Side-chain substitutions in a nanobody designed against a sulfur carrier protein

The target was the sulfur carrier subunit of molybdopterin synthase from Acidobacteriota, and the binder was a nanobody (VHH) of 125 residues.

Target sequence: MALVFHIPSPLRVFAEGKAEVILEVPAATMGEALAALWTRHPGLRDRIVTEQGEVRQYVNIFVGDGNIRDLAGLATPVLDGCEIMIVPSVAGGKN

Starting nanobody sequence: QVQLVESGGGSVQAGGSLRLSCVASGDISDIYIVGWFRQAPGKEREGVAALNIRRGSTYYADSVKGRFTVSLDNAKNTVYLQMNSLKPEDTALYYCAATDLGPSSALNEALYAYWGQGTQVTVSA

Residues are numbered sequentially along each chain, not by an antibody scheme. The site on the target combined a hydrophobic surface, formed by Pro8, Phe62 and Met85 beside His6, with a polar rim of Ser9, Arg12, Glu20, Asp65 and Glu83. The nanobody approached mainly through CDR3, while its Asp30 in CDR1 lay against the target's Ser9 and its Arg55 in CDR2 formed a salt bridge with the target's Glu20.

All structures and effects on binding came from computational prediction, not measurement. Each mutant was compared with the parent sequence, meaning the best design up to that point. Throughout, substituted residues belong to the nanobody and the partners they contact belong to the target.

(1) The first mutant changed leucine 111 to phenylalanine in CDR3, where the leucine had rested on the target's Phe62 and Met85. The prediction marked it a winner for binding, and it became the parent sequence. The ring kept the same partners and probably covered this hydrophobic surface more fully. Elsewhere, the nanobody's Tyr32 reached Ala19 and its Asn108 gained a hydrogen bond to Asp65, although its Pro103 left His6.

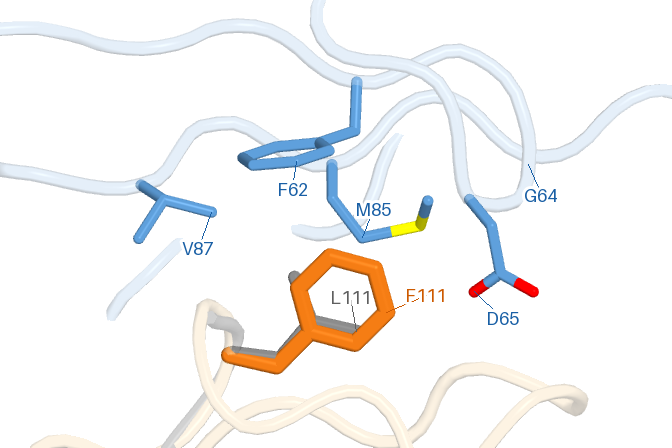
Leucine 111 to phenylalanine beside Phe62, Met85 and Val87, with the old side chain in gray, the new one in orange and target residues in blue. These views use one predicted model apiece and draw its polar contacts as dashes; the text follows the consensus of the predictions, so the two can differ.

(2) Serine 105, a CDR3 residue hydrogen-bonded to the target's Asp65, was changed to tyrosine. With this substitution, recognition of the target was expected to improve, and the tyrosine was carried forward. It lay against Gly64 and Asp65, suggesting that a broad ring over the exposed backbone of this loop was worth more than the lost hydrogen bond.

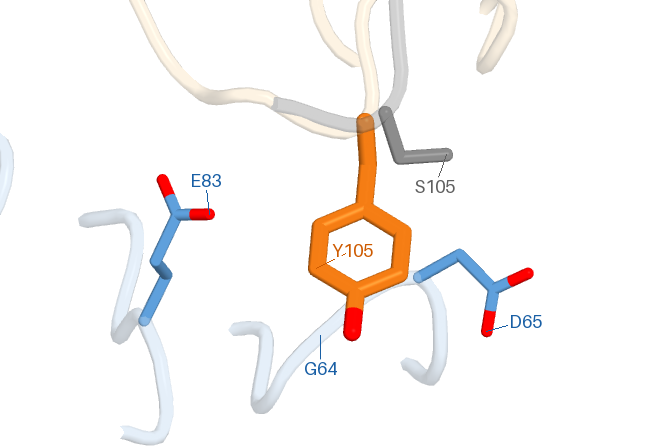
Serine 105 to tyrosine, with the target's Gly64, Asp65 and Glu83.

(3) Leucine 101 to phenylalanine was combined with alanine 113 to tyrosine, both in CDR3. The leucine had touched the target's His6 and Pro8, whereas the alanine had no steady partner. The pair was notable for a severe predicted impairment of binding and was discarded. Phe101 exchanged Pro8 for Met85, Tyr113 reached Pro88, and the nanobody's Asp30 lost Ser9. Either added ring may have displaced the loop.

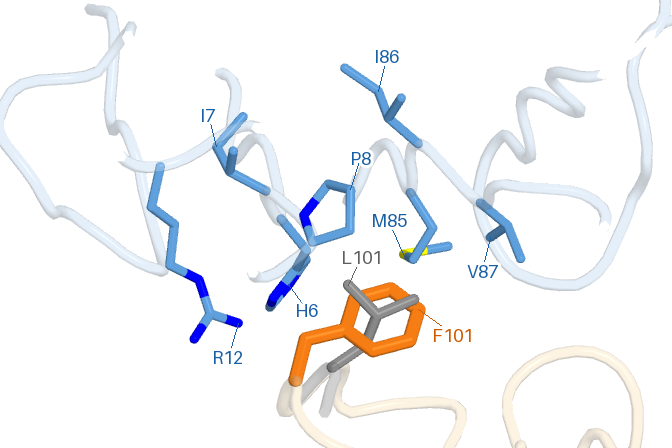
Leucine 101 to phenylalanine, with the target's His6, Pro8 and Met85.

(4) This mutant combined tyrosine 32 to threonine, arginine 55 to lysine and phenylalanine 111 to methionine. The tyrosine had touched the target's Ala19, the arginine had paired with Glu20, and the phenylalanine had covered Phe62, Met85 and now also Val87. It was a heavy loser in predicted binding and was dropped. No reliable complex emerged, and with all three CDRs altered, no single substitution could be blamed.

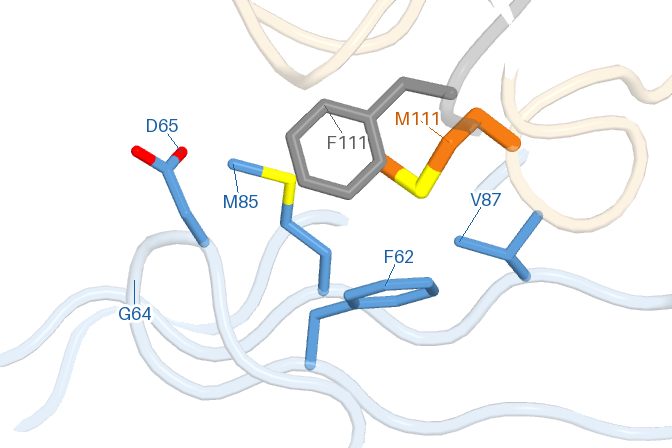
Phenylalanine 111 to methionine, with the target's Phe62, Met85 and Val87.

(5) Phenylalanine 111 to valine altered only the side chain lying on the target's Phe62, Met85 and Val87. Recognition was predicted to deteriorate sharply, so the parent sequence stood. The mutant could not be placed on the target with confidence. Valine is hydrophobic, but its short, branched side chain was probably unable to span the patch.

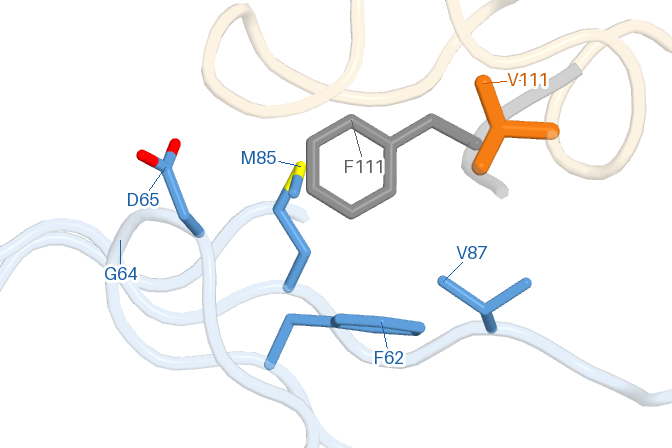
Phenylalanine 111 to valine, with the target's Phe62, Met85 and Val87.

(6) Tyrosine 32 to phenylalanine, proline 103 to valine and phenylalanine 111 to leucine were made together. The original residues had contacted, respectively, the target's Ala19, His6 and Met85, and the patch around Phe62. The combination merited attention because it greatly impaired predicted binding, and it was rejected. Most contacts survived and the nanobody's Asp30 gained a hydrogen bond to Ser9, but Leu111 fell short of Val87. That reversion probably contributed, given the first mutant, and removing the proline may also have loosened CDR3.

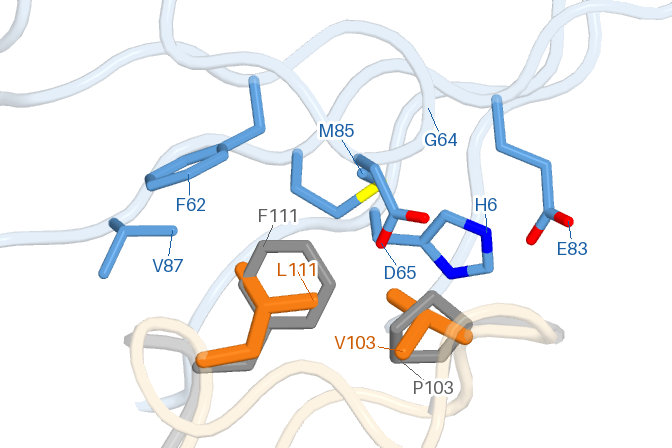
Phenylalanine 111 to leucine and proline 103 to valine, with the target's His6, Phe62, Met85 and Val87.

(7) Phenylalanine 111 to methionine was paired with tyrosine 112 to aspartate. The phenylalanine had covered the target's hydrophobic patch, while its CDR3 neighbor had no lasting target contact. The prediction classed the pair as a major loss for binding, and it was set aside. No dependable binding arrangement was found. Either the missing ring at 111 or a new charge next to a nonpolar surface could have been responsible.

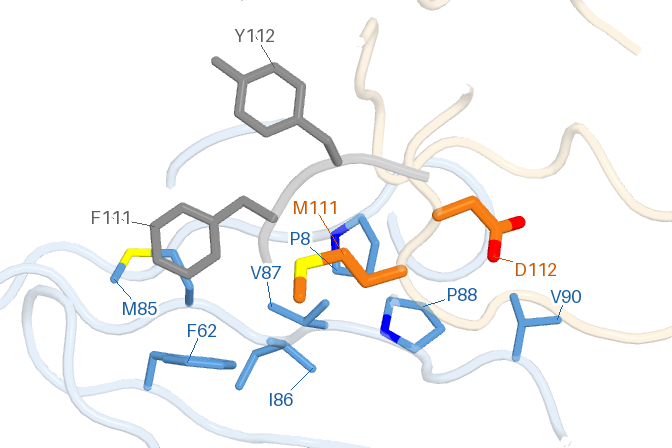
Phenylalanine 111 to methionine and tyrosine 112 to aspartate, overlaid on the parent pose near the target's Phe62, Met85, Val87 and Pro88.

(8) Aspartate 100 in CDR3 was changed to asparagine. It had touched the target's Pro8 and Ser9, hydrogen-bonded to the side chain and backbone of Ser9, and bonded through its own backbone to Arg12. Recognition was expected to deteriorate greatly, and the aspartate was retained. Asn100 lost the packing and the bond to the Ser9 backbone, while the nanobody's Asp30 and Arg55 lost their partners. A carboxylate probably suited the start of this short helix, with Arg12 nearby, better than a neutral amide of similar shape.

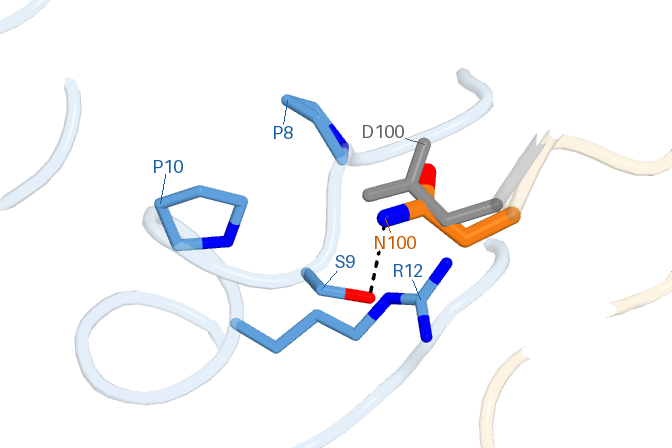
Aspartate 100 to asparagine, with the target's Pro8, Ser9, Pro10 and Arg12.

(9) Tyrosine 105, which lay on the target's Gly64 and Asp65, was changed to aspartate. This substitution was informative in that it severely impaired predicted binding, and it was not kept. The complex could no longer be modelled with confidence. Beyond losing the ring, the mutant placed a negative charge near Asp65 and Glu83, which probably repelled it.

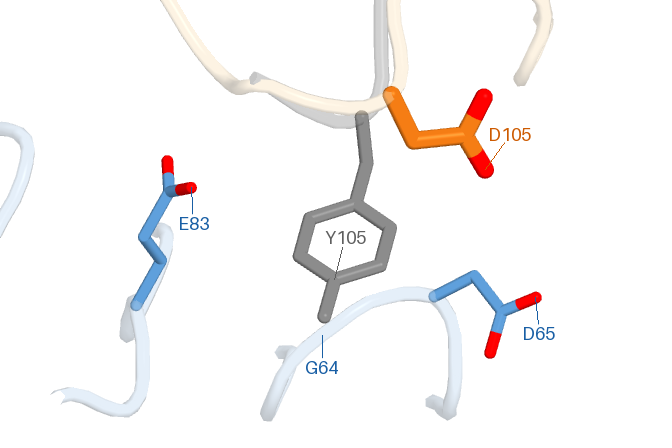
Tyrosine 105 to aspartate, with the target's Gly64, Asp65 and Glu83.

(10) Aspartate 100 to threonine was combined with asparagine 108 to glutamine in CDR3. The aspartate had engaged the target's Pro8, Ser9 and Arg12, and the asparagine had touched Asp65 and hydrogen-bonded to its backbone. By prediction this was a heavy loser for binding, and it was discarded. No credible pose remained. Losing the carboxylate may have sufficed, as in mutant 8, leaving the effect of the glutamine unknown.

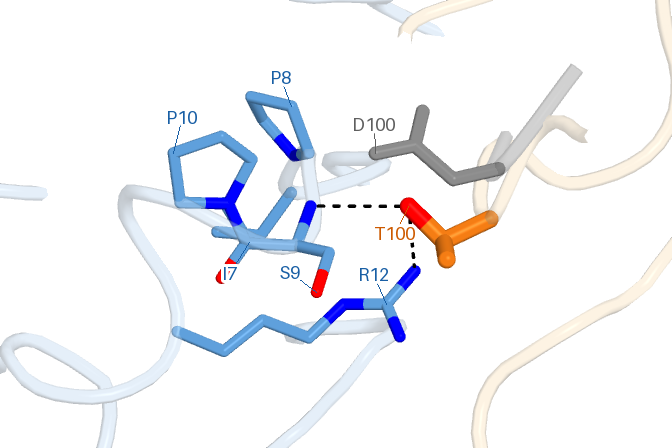
Aspartate 100 to threonine, with the target's Pro8, Ser9 and Arg12.

(11) Tyrosine 32 in CDR1, which touched the target's Ala19, was changed to aspartate. Recognition was predicted to continue essentially unaltered, and the parent sequence remained. Asp32 had no steady partner, implying that the peripheral contact with Ala19 contributed little.

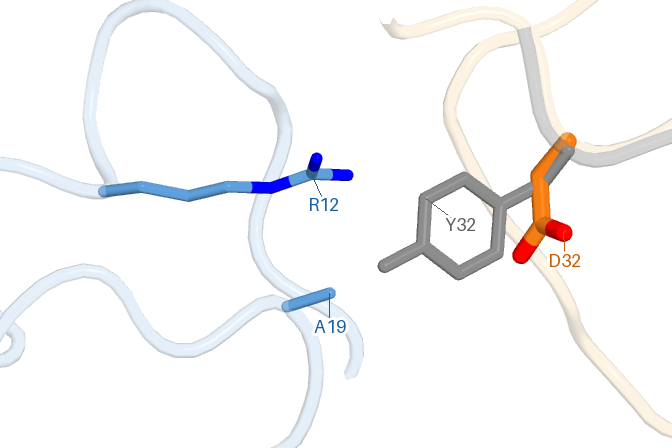
Tyrosine 32 to aspartate, with the target's Arg12 and Ala19.

(12) This mutant carried isoleucine 28 to threonine and tyrosine 32 to methionine in CDR1, with glutamate 109 to lysine in CDR3. Only the tyrosine had a steady partner, the target's Ala19. The set deserved notice because it improved predicted binding, and it became the parent sequence. Met32 only grazed Ala19, Thr28 and Lys109 stayed off the target, and the nanobody's Asp30 gained a hydrogen bond to Ser9. These contacts did not clearly explain the gain, which could not be assigned to one substitution.

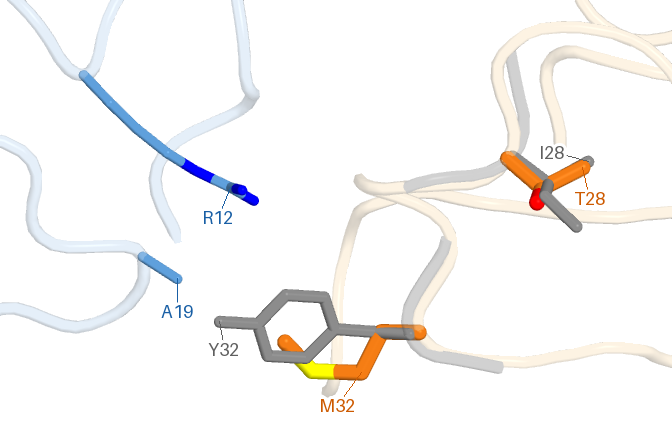
Tyrosine 32 to methionine and isoleucine 28 to threonine, with the target's Arg12 and Ala19.

(13) Aspartate 30, which touched and hydrogen-bonded to the target's Ser9, was changed to asparagine. The prediction was about neutral for binding, and the aspartate stayed. Asn30 kept the packing without the hydrogen bond, so neither that bond nor the charge appeared important, in contrast to the same exchange at position 100.

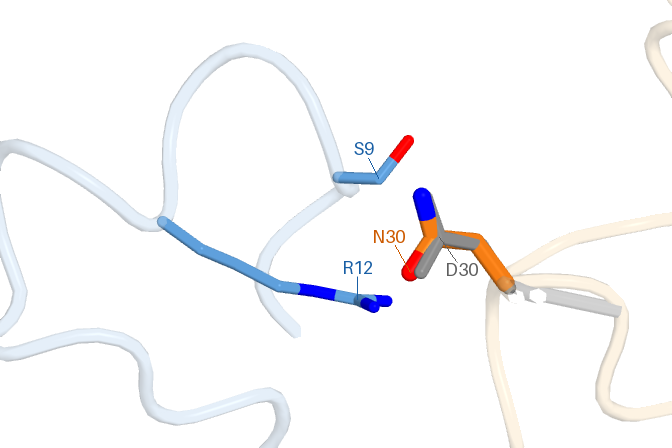
Aspartate 30 to asparagine, with the target's Ser9 and Arg12.

(14) Aspartate 30 to threonine, proline 103 to tyrosine and phenylalanine 111 to asparagine were introduced together. The aspartate had contacted the target's Ser9, the proline Met85, and the phenylalanine Phe62 and Met85. Recognition was expected to deteriorate drastically, and the mutant was dropped. Its position on the target was unresolved. A polar amide on the hydrophobic patch was a plausible cause, as was crowding by Tyr103.

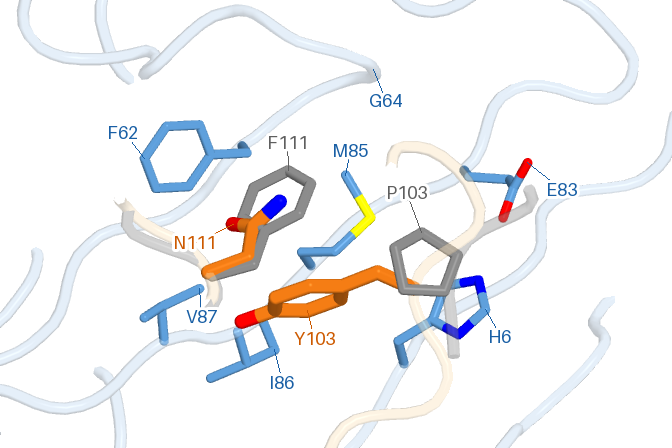
Proline 103 to tyrosine and phenylalanine 111 to asparagine, overlaid on the parent pose with the target's His6, Phe62 and Met85.

(15) The substitutions here were aspartate 100 to glutamate, asparagine 108 to glutamate and phenylalanine 111 to tyrosine. The old residues had engaged, respectively, the target's Ser9 and Arg12, Asp65, and Phe62 and Met85. The mutant was of interest for its large predicted impairment of binding and was rejected. No trustworthy complex was obtained. Glu100 may have been too long for the Ser9 site and Glu108 repelled by Asp65, but the three effects were not separable.

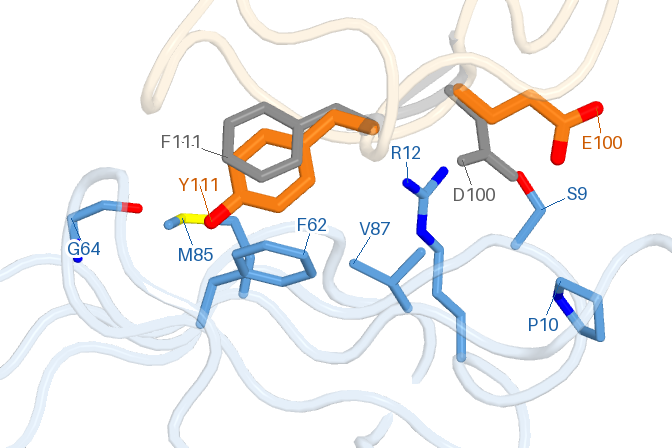
Phenylalanine 111 to tyrosine and aspartate 100 to glutamate, overlaid on the parent pose with the target's Ser9, Arg12, Phe62 and Met85.

(16) Phenylalanine 111, resting on the target's Phe62 and Met85, was then changed to tyrosine alone. It too was a heavy loser in predicted binding and was not adopted. Tyr111 kept both partners and hydrogen-bonded to the backbone of Gly64, while the nanobody's Asp30 lost its bond to Ser9. The new bond may not have repaid the cost of burying a hydroxyl group or shifting the ring to fit it.

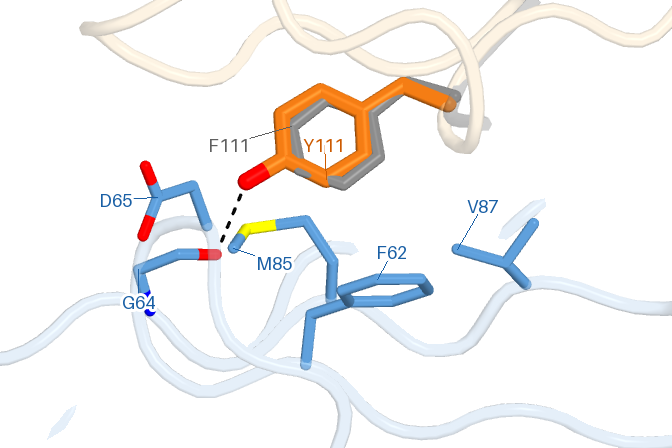
Phenylalanine 111 to tyrosine, with the target's Phe62, Gly64 and Met85.

(17) Phenylalanine 111 to valine was repeated in the current parent sequence, where the ring covered the target's Phe62 and Met85. Recognition was again predicted to deteriorate sharply, and phenylalanine was retained. No convincing pose was found, consistent with valine being too small in either background.

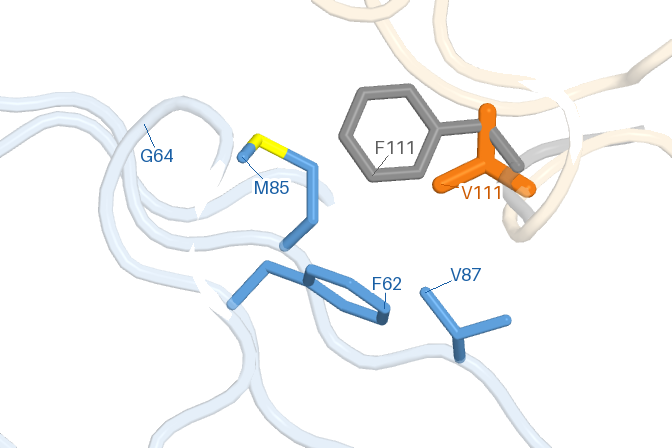
Phenylalanine 111 to valine, overlaid on the parent pose with the target's Phe62, Met85 and Val87.

(18) Isoleucine 33 to threonine in CDR1 was paired with threonine 99 to serine in CDR3. Neither residue had steadily touched the target. The pair warranted attention because it improved predicted binding, and it became the parent sequence. The new residues also lacked partners, but the nanobody's Met32 settled against Ala19, its Tyr105 reached Glu83 and its Phe111 regained Val87. Smaller side chains at the loop bases may have let the loops seat more closely.

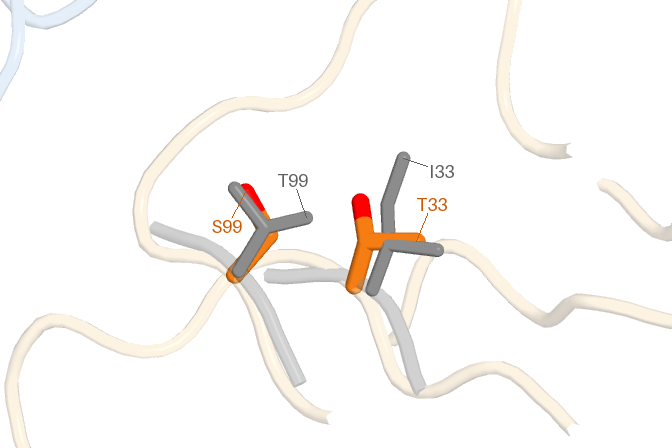
Isoleucine 33 to threonine and threonine 99 to serine, with no target residue close enough to be drawn.

(19) Aspartate 30 to glutamate was combined with asparagine 108 to methionine and alanine 110 to glutamine. The aspartate had touched the target's Ser9, the asparagine had hydrogen-bonded to Asp65, and the alanine had touched Phe62 while bonding through its backbone to Lys94. The prediction marked a major loss for binding, and the parent sequence stood. Glu30 gained a salt bridge with Arg12, Met108 lay on Phe62 and Asp65, and Gln110 kept Phe62. However, the hydrogen bonds to Asp65 and Lys94 disappeared and the nanobody's Tyr105 left Glu83, losses that probably outweighed the gains.

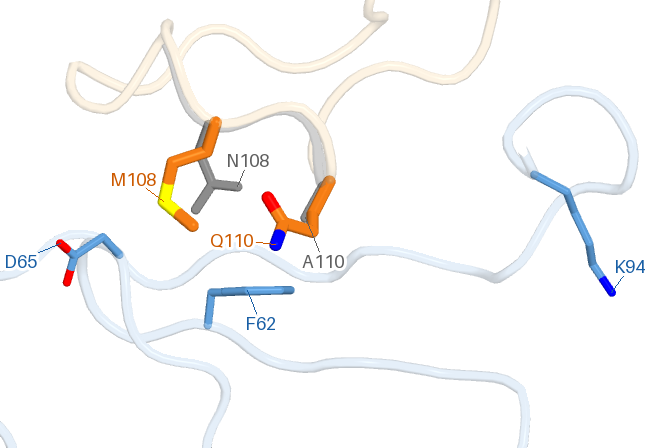
Asparagine 108 to methionine and alanine 110 to glutamine, with the target's Phe62, Asp65 and Lys94.

The best design overall was mutant 18, which carried Thr28, Met32, Thr33, Ser99, Tyr105, Lys109 and Phe111. Its interface was modelled with confidence, and its predicted binding was far better than that of the starting nanobody.

Final nanobody sequence: QVQLVESGGGSVQAGGSLRLSCVASGDTSDIMTVGWFRQAPGKEREGVAALNIRRGSTYYADSVKGRFTVSLDNAKNTVYLQMNSLKPEDTALYYCAASDLGPSYALNKAFYAYWGQGTQVTVSA

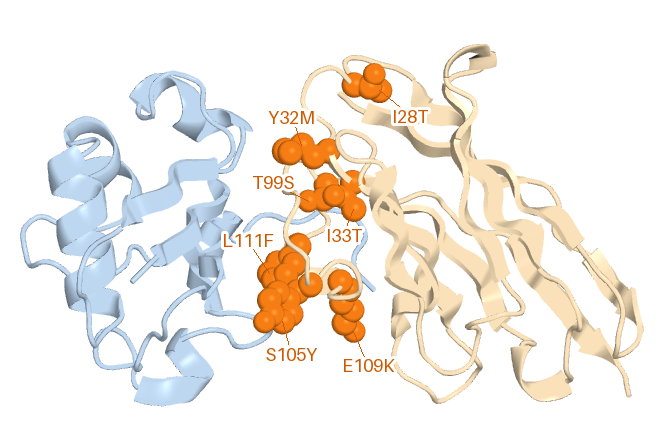
The final complex, with the target in pale blue, the nanobody in pale orange and side chains differing from the start as orange spheres.

The predictions favored an interface carried by CDR3, with single substitutions pointing most clearly to three nanobody positions. Position 111 called for phenylalanine on the target's Phe62, Met85 and Val87, with leucine weaker and valine or tyrosine far weaker. Position 100 called for aspartate at the target's Ser9 and Arg12, and position 105 for tyrosine over Gly64 and Asp65.

The nanobody's Leu101, Pro103 and Ala110 completed the hydrophobic contact, while its Ser104, Asn108 and Arg55 supplied polar links to the target's Glu83, Asp65 and Glu20. None was changed alone, so the case for keeping them was less direct. Positions 30 and 32 were more tolerant, and smaller residues at 33 and 99 were favored as a pair. The predictions argued against small or polar side chains at 111, negative charge near the target's Asp65 and Glu83, and removal of the carboxylate at 100. An added hydrogen bond or salt bridge was not, by itself, a sign of better predicted binding.